Designing a minibinder against a Listeria little finger domain protein

A tyrosine, offering both an aromatic face and a hydroxyl group, sits between a helix and a short strand on the target, a Listeria protein containing a Y-family DNA polymerase little finger domain. The binder is an 82-residue minibinder. Every structure and binding outcome described here is computed, and none is measured.

Target sequence: MIRWPLFQLRLTLERDYHDPFEVAIVIREMAEEIAMRLRKHHVNTTVVHIGVRYSKYSIKSGFRHQLKIEATSSTKEIVTHFLTLFWKYYENEAVRQVEMNCGGIVKKIGLQLNIFENPIQTVNQEQLDVTIDKIRARYGFKSMMHASSLLTGSTGLTRSEMVGGHKG

Starting binder: MKSLLEEAKEVKKLLIENGGENPTLSVLDDGIVILSVDKGGKPIEIIVVRKSEIDSAKPKIMKIFDSVDDKDKDNVQVLIVD

Computed backbone of the complex, before any changes:
């Protein structure tokens, strides 16, 4: 499998997370960062991969699954695909680590067809993603978070201290 | 150091430049500014708060978030500024 370190994140949580909805918030935040990186590099992903490791006290060790998808760099679509995999395979164990990767990297159709083909896409959602990317570029990725990330277990404020797949 | 309102106005400019419509700014008592725009028929809400005030502002931020329709909760963001 070809791995793209720029489009991979691995996060060891500060404790065992027993509430899967808190894990889902973490997954959303990680997916948002990966999607922003895809857009920065003008590429789409065709494969999403999630790995979840459970607590050392769990009978089960975790799971790893991937899904082939239509090429995209949309935050909403990528979040949806990762959460679909998570909810499909989650086994009601405490979670300790999440790893996420976007693979199958292809150049955007707009780059391949030239810049004039990009406006044919769903403009409203793409422009929201670009706007959020610009805010995060100005204030730092960690300065902006989904409001639900204020719930216990969010890593939005602490993730900047963790080792990721890409270093600036 | 820019005021929180000035920071929110800069974010508003970015939103408008990128297709946001019907912007509103609401300044609240607790050092919170709420910036709202419409985009593609959906409201986008950015709650701007100082890093130093996030803990004291959290209860109000949670009230704001809880008041939003479930279908729109994914579009509620918090911007933490120094």
């Amino acid at each position: 499998m070809i791995r793209w370190p720029l489009f991979q994140l691995r996060l060891t949580l500060e404790r065992d997370y027993h509430d899967p909805f808190e894990v889902a918030i973490v997954i959303r935040e990680m997916a948002e960062e990966i999607a922003m990186r895809l857009r920065k590099h003008h590429v789409n992903t065709t494969v999403v991969h999630i790995g979840v490791r459970y607590s050392k006290y769990s009978i089960k060790s975790g799971f790893r699954h991937q899904l082939k998808i239509e090429a995209t760099s949309s935050t909403k679509e990528i979040v949806t695909h990762f959460l679909t995999l998570f909810w499909k395979y989650y086994e009601n164990e405490a979670v300790r680590q999440v790893e996420m990767n976007c693979g199958g990297i292809v150049k955007k159709i707009g780059l391949q067809l030239n810049i004039f083909e990009n406006p044919i896409q769903t403009v409203n959602q793409e422009q929201l993603d670009v706007t959020i990317d610009k805010i995060r570029a100005r204030y730092g990725f960690k300065s902006m978070m989904h409001a639900s990330s204020l719930l216990t277990g969010s890593t939005g404020l602490t993730r900047s201290e963790m080792v990721g797949g890409h270093k600036g | 150091m820019k005021s929180l309102l000035e920071e929110a106005k800069e974010v508003k400019k970015l939103l408008i430049e990128n297709g946001g419509e019907n912007p509103t700014l609401s300044v609240l008592d607790d050092g919170i500014v709420i910036l709202s725009v419409d985009k593609g028929g959906k409201p986008i809400e950015i709650i701007v708060v100082r890093k130093s005030e996030i803990d004291s502002a959290k209860p109000k931020i949670m009230k704001i978030f809880d008041s939003v329709d479930d279908k729109d909760k994914d579009n509620v963001q918090v911007l933490i500024v120094d």

That tyrosine is the target's Tyr139. The binder's first helix lies along the target helix running from Thr131 to Tyr139, its fourth strand pairs backbone to backbone with target residues Ser143 to Ala147, and its second helix covers the target's Leu150 and Leu151. Each variant is made by editing the best design so far, the incumbent, and is compared with it.

Variant 1. With L14K and L15A, computed binding goes down sharply. In the binder's first helix, Leu14 only grazes the target's Thr131, Ile135 and Arg138, while Leu15 rests against Thr131. The variant has no reliable docked position, so its contacts cannot be read. Lysine may be repelled by Arg138, and alanine removes nonpolar surface, but the two effects cannot be separated. The starting design remains the incumbent.

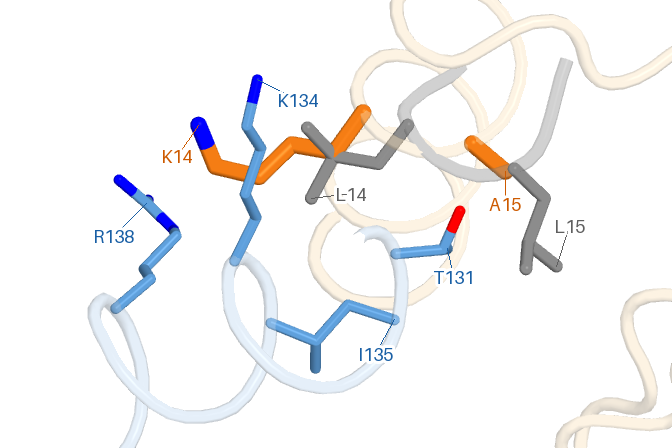
L14K and L15A beside target Thr131, Lys134, Ile135 and Arg138, with old side chains in gray, new ones in orange and target residues in blue. In every panel, a dashed line is a polar contact in that particular model; the text goes by what most predictions agree on, which may be fewer bonds.

Variant 2. L79V ranks far worse and is dropped. Leu79, on the binder's fourth strand, lies against the target's Ile135, Tyr139 and Ser143. With valine, the prediction no longer places the binder with confidence. Valine is also hydrophobic but one carbon shorter, which suggests that this spot needs leucine's reach and shape.

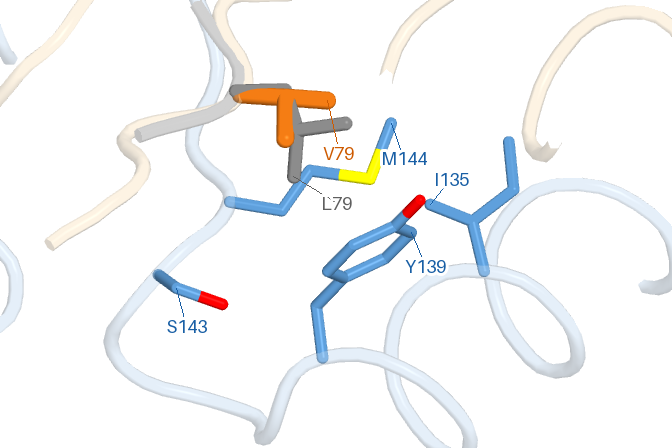
L79V with target Ile135, Tyr139, Ser143 and Met144.

Variant 3. N18D leaves computed binding about level. Asn18, in the first helix, touches the target's Thr131 and hydrogen-bonds to Lys134. Aspartate instead hydrogen-bonds to Thr131 and makes a salt bridge with Lys134. The new charge pair brings no clear gain, perhaps because water competes for both partners, and the edit is not kept.

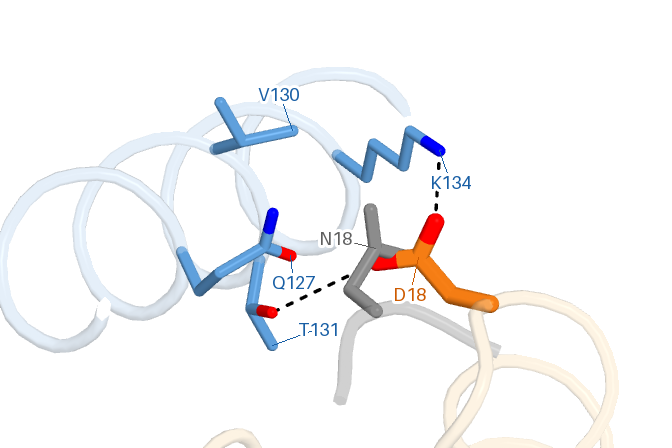
N18D with target Gln127, Val130, Thr131 and Lys134.

Variant 4. Together, E7H and Q77F are computed to be favorable. In the first helix, His7 hydrogen-bonds to the target's Tyr139 and leans on it, just as Glu7 does. On the fourth strand, Gln77 touches only the target's Met144, whereas Phe77 spreads across Ile132, Met144 and His146. Broader cover of this largely nonpolar patch is a plausible cause, though the edits arrive as a pair. Both enter the new incumbent.

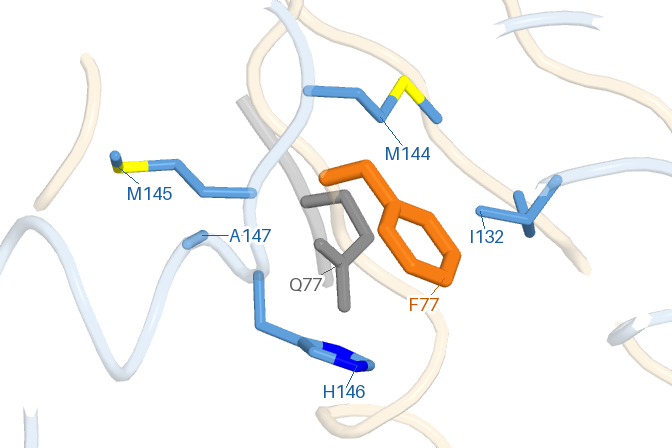
Q77F with target Ile132, Met144 and His146.

Variant 5. The pair H7D and F77I is expected to hurt badly. His7's contacts with target Tyr139 and Phe77's with Ile132, Met144 and His146 give way to a complex too uncertain to interpret. Both replacements are shorter and may fall short of their partners, but either could be responsible. Neither is kept.

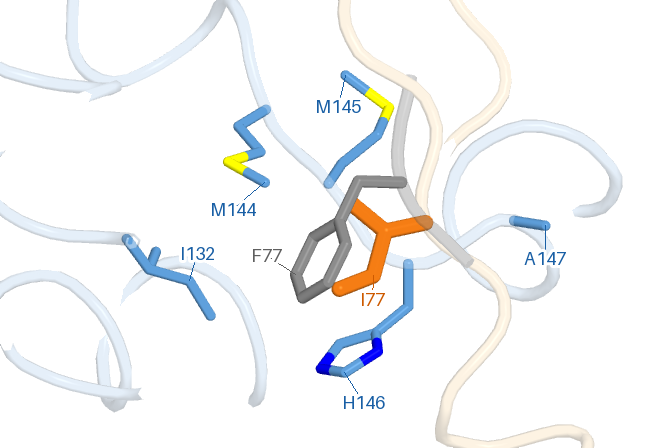
F77I with target Ile132, Met144 and His146.

Variant 6. Computed binding goes down with H7N and F77Q. Asn7 still hydrogen-bonds to the target's Tyr139 but lacks histidine's packing against it. Gln77 touches the target's Met144 and His146 and adds a hydrogen bond to the latter, yet misses Ile132. The added polar contacts apparently do not repay the lost packing, and the incumbent stands.

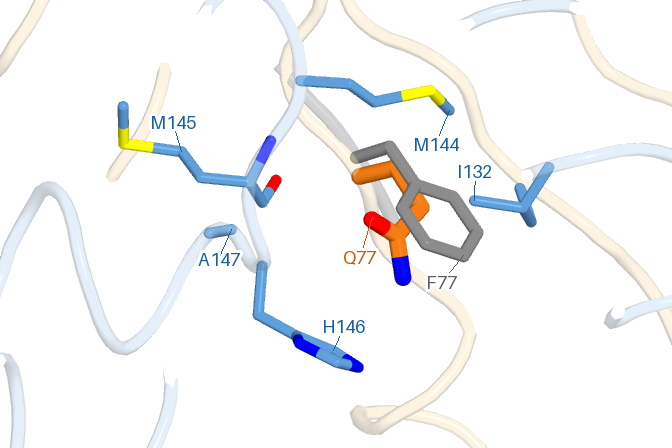
F77Q with target Ile132, Met144 and His146.

Variant 7. F65L with V78I ranks about the same. In the second helix, Leu65 keeps phenylalanine's contacts with the target's Ala147 and Leu151 but gives up Ser148. On the fourth strand, Ile78 preserves valine's backbone pairing with target Met145 and its contacts with Ala147 and Leu150, and adds packing against Met145. The edits may each be neutral or may cancel, and neither is carried forward.

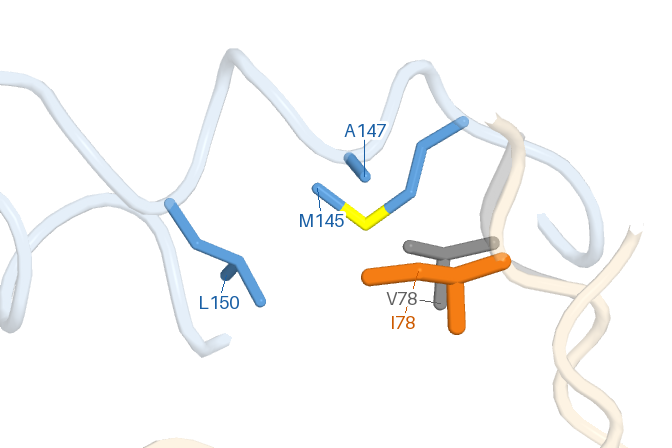
V78I with target Met145, Ala147 and Leu150.

Variant 8. K39N is expected to help. Lys39, on the binder's second strand, lies against the target's Gln127, while the shorter Asn39 hydrogen-bonds to the backbone of Asn124. That bond could contribute, as could shedding a long, flexible, charged side chain at the rim of the interface. This variant becomes the incumbent.

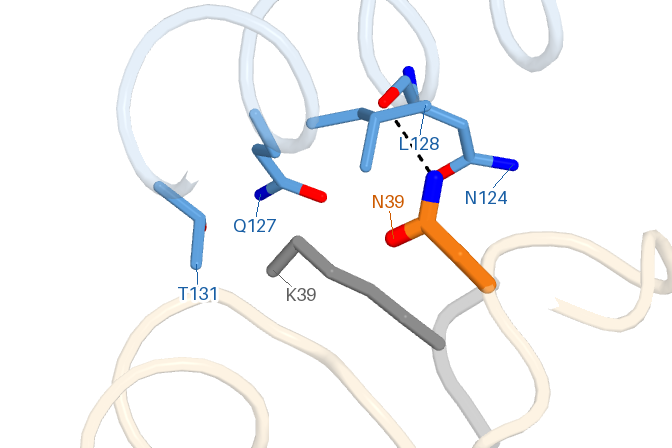
K39N with target Asn124, Gln127, Leu128 and Thr131.

Variant 9. L79R is computed to be strongly unfavorable and is discarded. In the incumbent, Leu79 touches the target's Tyr139 and Ser143. Arginine keeps both, adds Ile135 and Met144, and hydrogen-bonds to the Ser143 backbone. Meanwhile, binder His7 loses its hold on Tyr139, and binder Asn39 loses its hydrogen bond. A bulky, charged group in these largely nonpolar surroundings probably disturbs the wider fit. Taken with valine, this points to a need for both the right size and hydrophobicity.

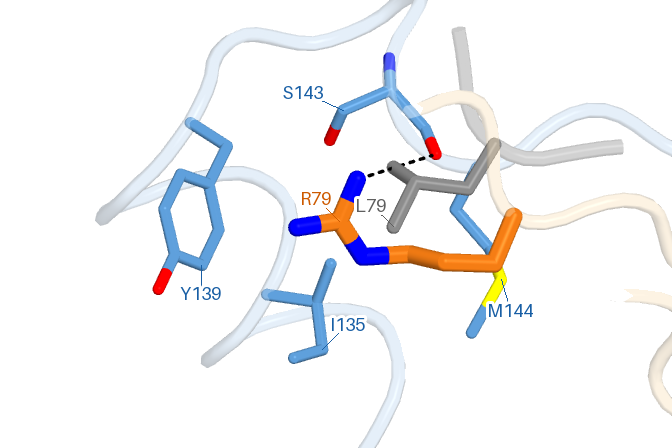
L79R with target Ile135, Tyr139, Ser143 and Met144.

Variant 10. K42Y makes no clear difference to computed binding. Lys42, on the third strand, just brushes the target's Gln121. Tyrosine settles against target Asn124, which also gains a hydrogen bond from the backbone of binder Gly40. A ring on this polar edge seems to earn little, and the incumbent keeps its lysine.

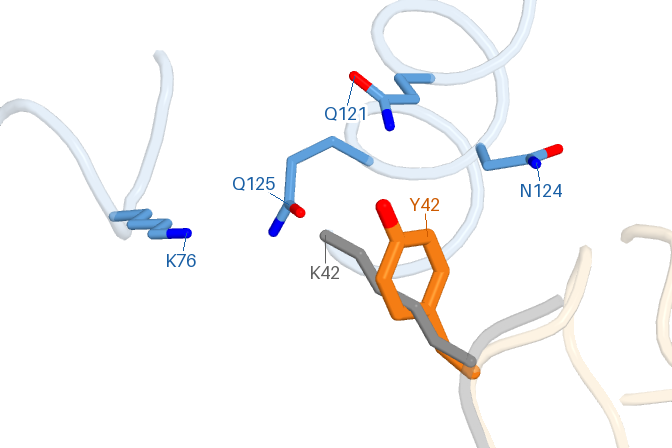
K42Y with target Lys76, Gln121, Asn124 and Gln125.

Variant 11. F77T ranks worse and is set aside. Of phenylalanine's target partners, Ile132, Met144 and His146, threonine reaches only Met144. Because this edit comes alone, it gives direct evidence that position 77 matters. As with the isoleucine and glutamine variants, the likely lesson is that the side chain should span the whole patch.

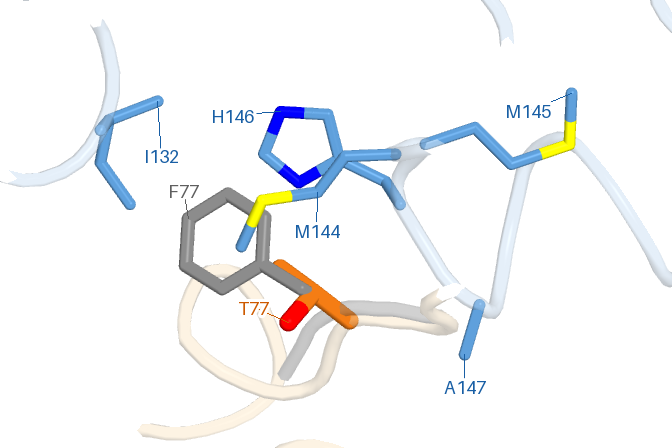
F77T with target Ile132, Met144 and His146.

Variant 12. Computed binding holds steady under I61V. In the second helix, valine touches the target's Leu150 and Leu151 just as isoleucine does. Losing one carbon is tolerated here, unlike at position 79, presumably because the smaller side chain still reaches its partners. The incumbent retains Ile61.

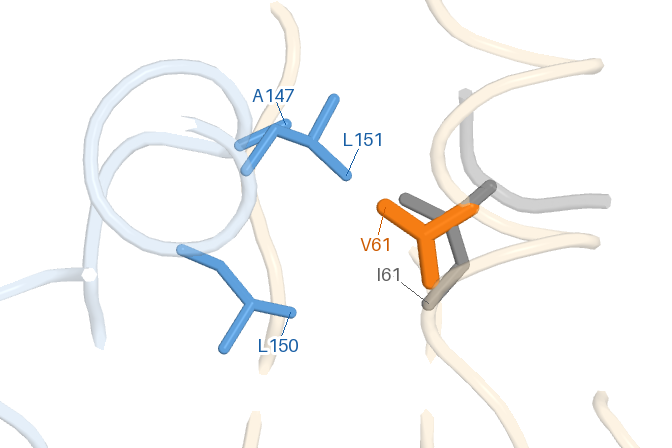
I61V with target Ala147, Leu150 and Leu151.

Variant 13. G19S is computed to be roughly neutral and is not adopted. Gly19, in a binder loop, has no lasting contact with the target, and serine only skims Gln127. The hydrogen bond from binder Asn39 to target Asn124 disappears at no evident cost, so that bond is a doubtful explanation for the benefit of K39N.

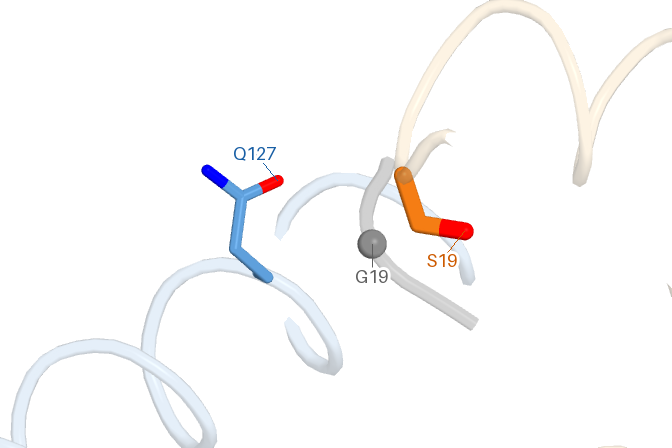
G19S with target Gln127.

Variant 14. K58F ranks level with the incumbent. Lys58, in the second helix, lies against the target's Leu150, and phenylalanine covers both Leu150 and Leu151. Elsewhere, binder Ile80 loses its packing on target Met145. The hydrocarbon stretch of lysine may already provide what this spot needs, and Lys58 stays.

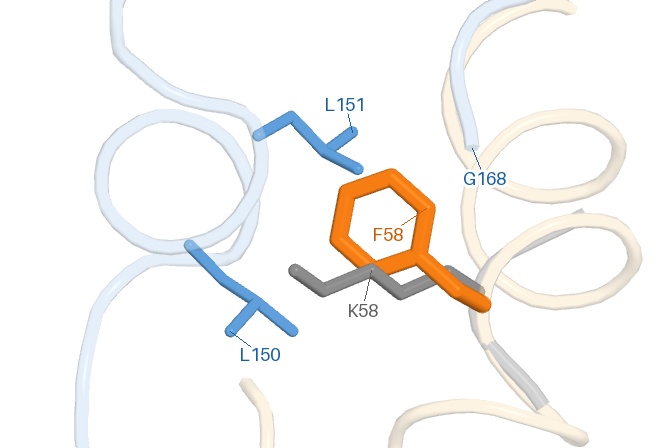
K58F with target Leu150, Leu151 and Gly168, the old binder laid onto the new pose.

Variant 15. L14I and I34L are expected neither to help nor to hurt. In the incumbent, Leu14 rests on the target's Lys134 and Ile135, and isoleucine does the same. Position 34, on the second strand, makes no persistent target contact with either side chain. Both swaps preserve size and hydrophobicity, which fits the flat result, and neither is kept.

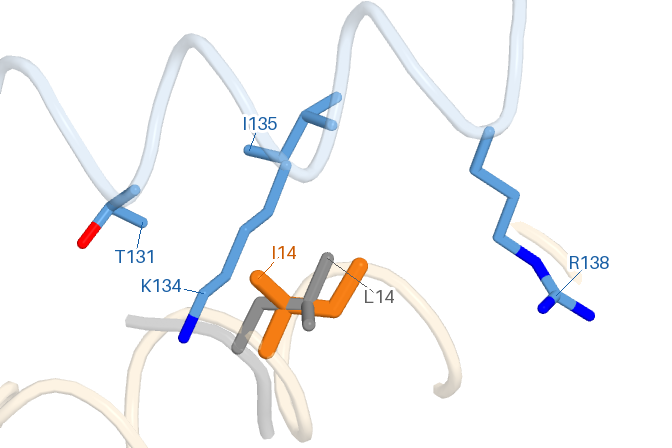
L14I with target Thr131, Lys134, Ile135 and Arg138.

Variant 16. With H7E and L14I, computed binding is essentially unchanged. Ile14 again matches leucine's contacts with the target's Lys134 and Ile135. Glu7, like histidine, packs and hydrogen-bonds against target Tyr139, and adds a hydrogen bond involving backbone. Glutamate and histidine thus look interchangeable, which suggests that Q77F supplies most of the gain in variant 4. The incumbent is unchanged.

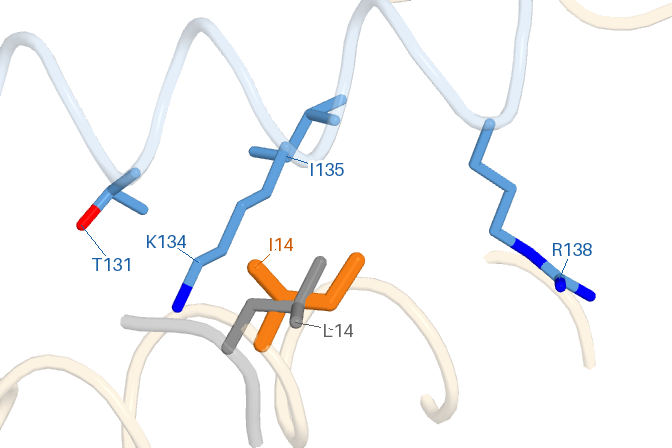
L14I with target Thr131, Lys134, Ile135 and Arg138.

Variant 17. Computed binding goes up with L15F and F77R. In the first helix, Phe15 extends leucine's contact with target Thr131 to include Ile135. Arg77 keeps phenylalanine's hold on the target's Ile132, Met144 and His146, adds Met145, and forms a salt bridge with Glu32, although it also comes close to the like-charged Arg136. Its long stem plausibly covers the nonpolar patch while its tip finds an opposite charge, a partner that Arg79 lacks. Neither edit is tested alone, so the credit cannot be divided. Both are carried forward.

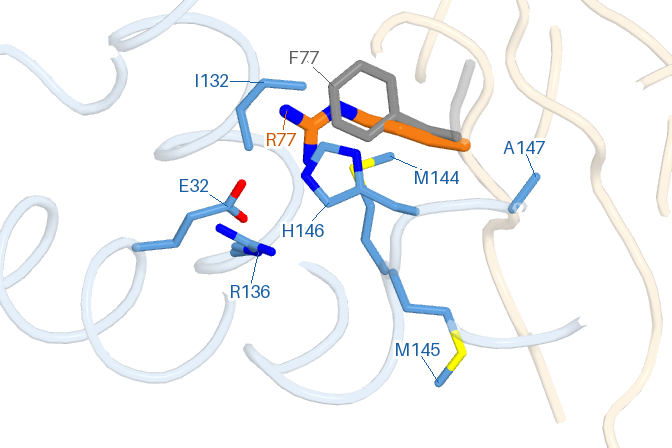
F77R with target Glu32, Ile132, Arg136, Met144, Met145 and His146.

This last variant is the best design overall. It differs from the start by E7H, L15F, K39N and Q77R, ranks far better in predicted binding, and has a confidently modelled interface.

Final binder: MKSLLEHAKEVKKLFIENGGENPTLSVLDDGIVILSVDNGGKPIEIIVVRKSEIDSAKPKIMKIFDSVDDKDKDNVRVLIVD

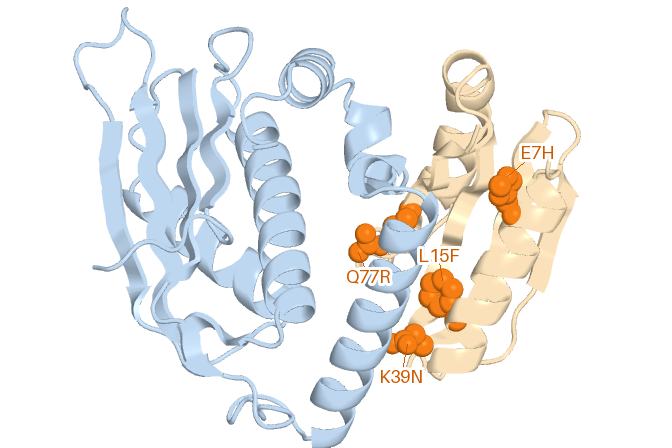
The whole final complex, with the target in pale blue, the binder in pale orange and the side chains that differ from the start as orange spheres.

The predictions favor a binder whose fourth strand pairs with the target's backbone through Val76, Val78 and Ile80, with well-fitted side chains in between. Binder position 79 does best with leucine against target Tyr139, Ser143 and Met144. Position 77 favors a large side chain spanning target Ile132, Met144 and His146, either phenylalanine or, alongside Phe15, an arginine that also reaches Glu32.

In the binder's first helix, the predictions favor histidine or glutamate at position 7, both packing on and hydrogen-bonding to target Tyr139, and sizeable hydrophobic residues at 14 and 15 over target Thr131, Lys134 and Ile135. Asparagine is preferred to lysine at binder position 39, though the contacts leave the reason unclear. The second helix covers target Leu150 and Leu151 and tolerates the nonpolar swaps tried, while extra contacts from binder positions 18, 19 and 42 bring no predicted gain. The choices to avoid are a shorter or charged side chain at 79, one at 77 that cannot reach Ile132, and lysine at 14 combined with alanine at 15. Aspartate and asparagine at 7 are also suspect, although each appears only together with an edit at 77.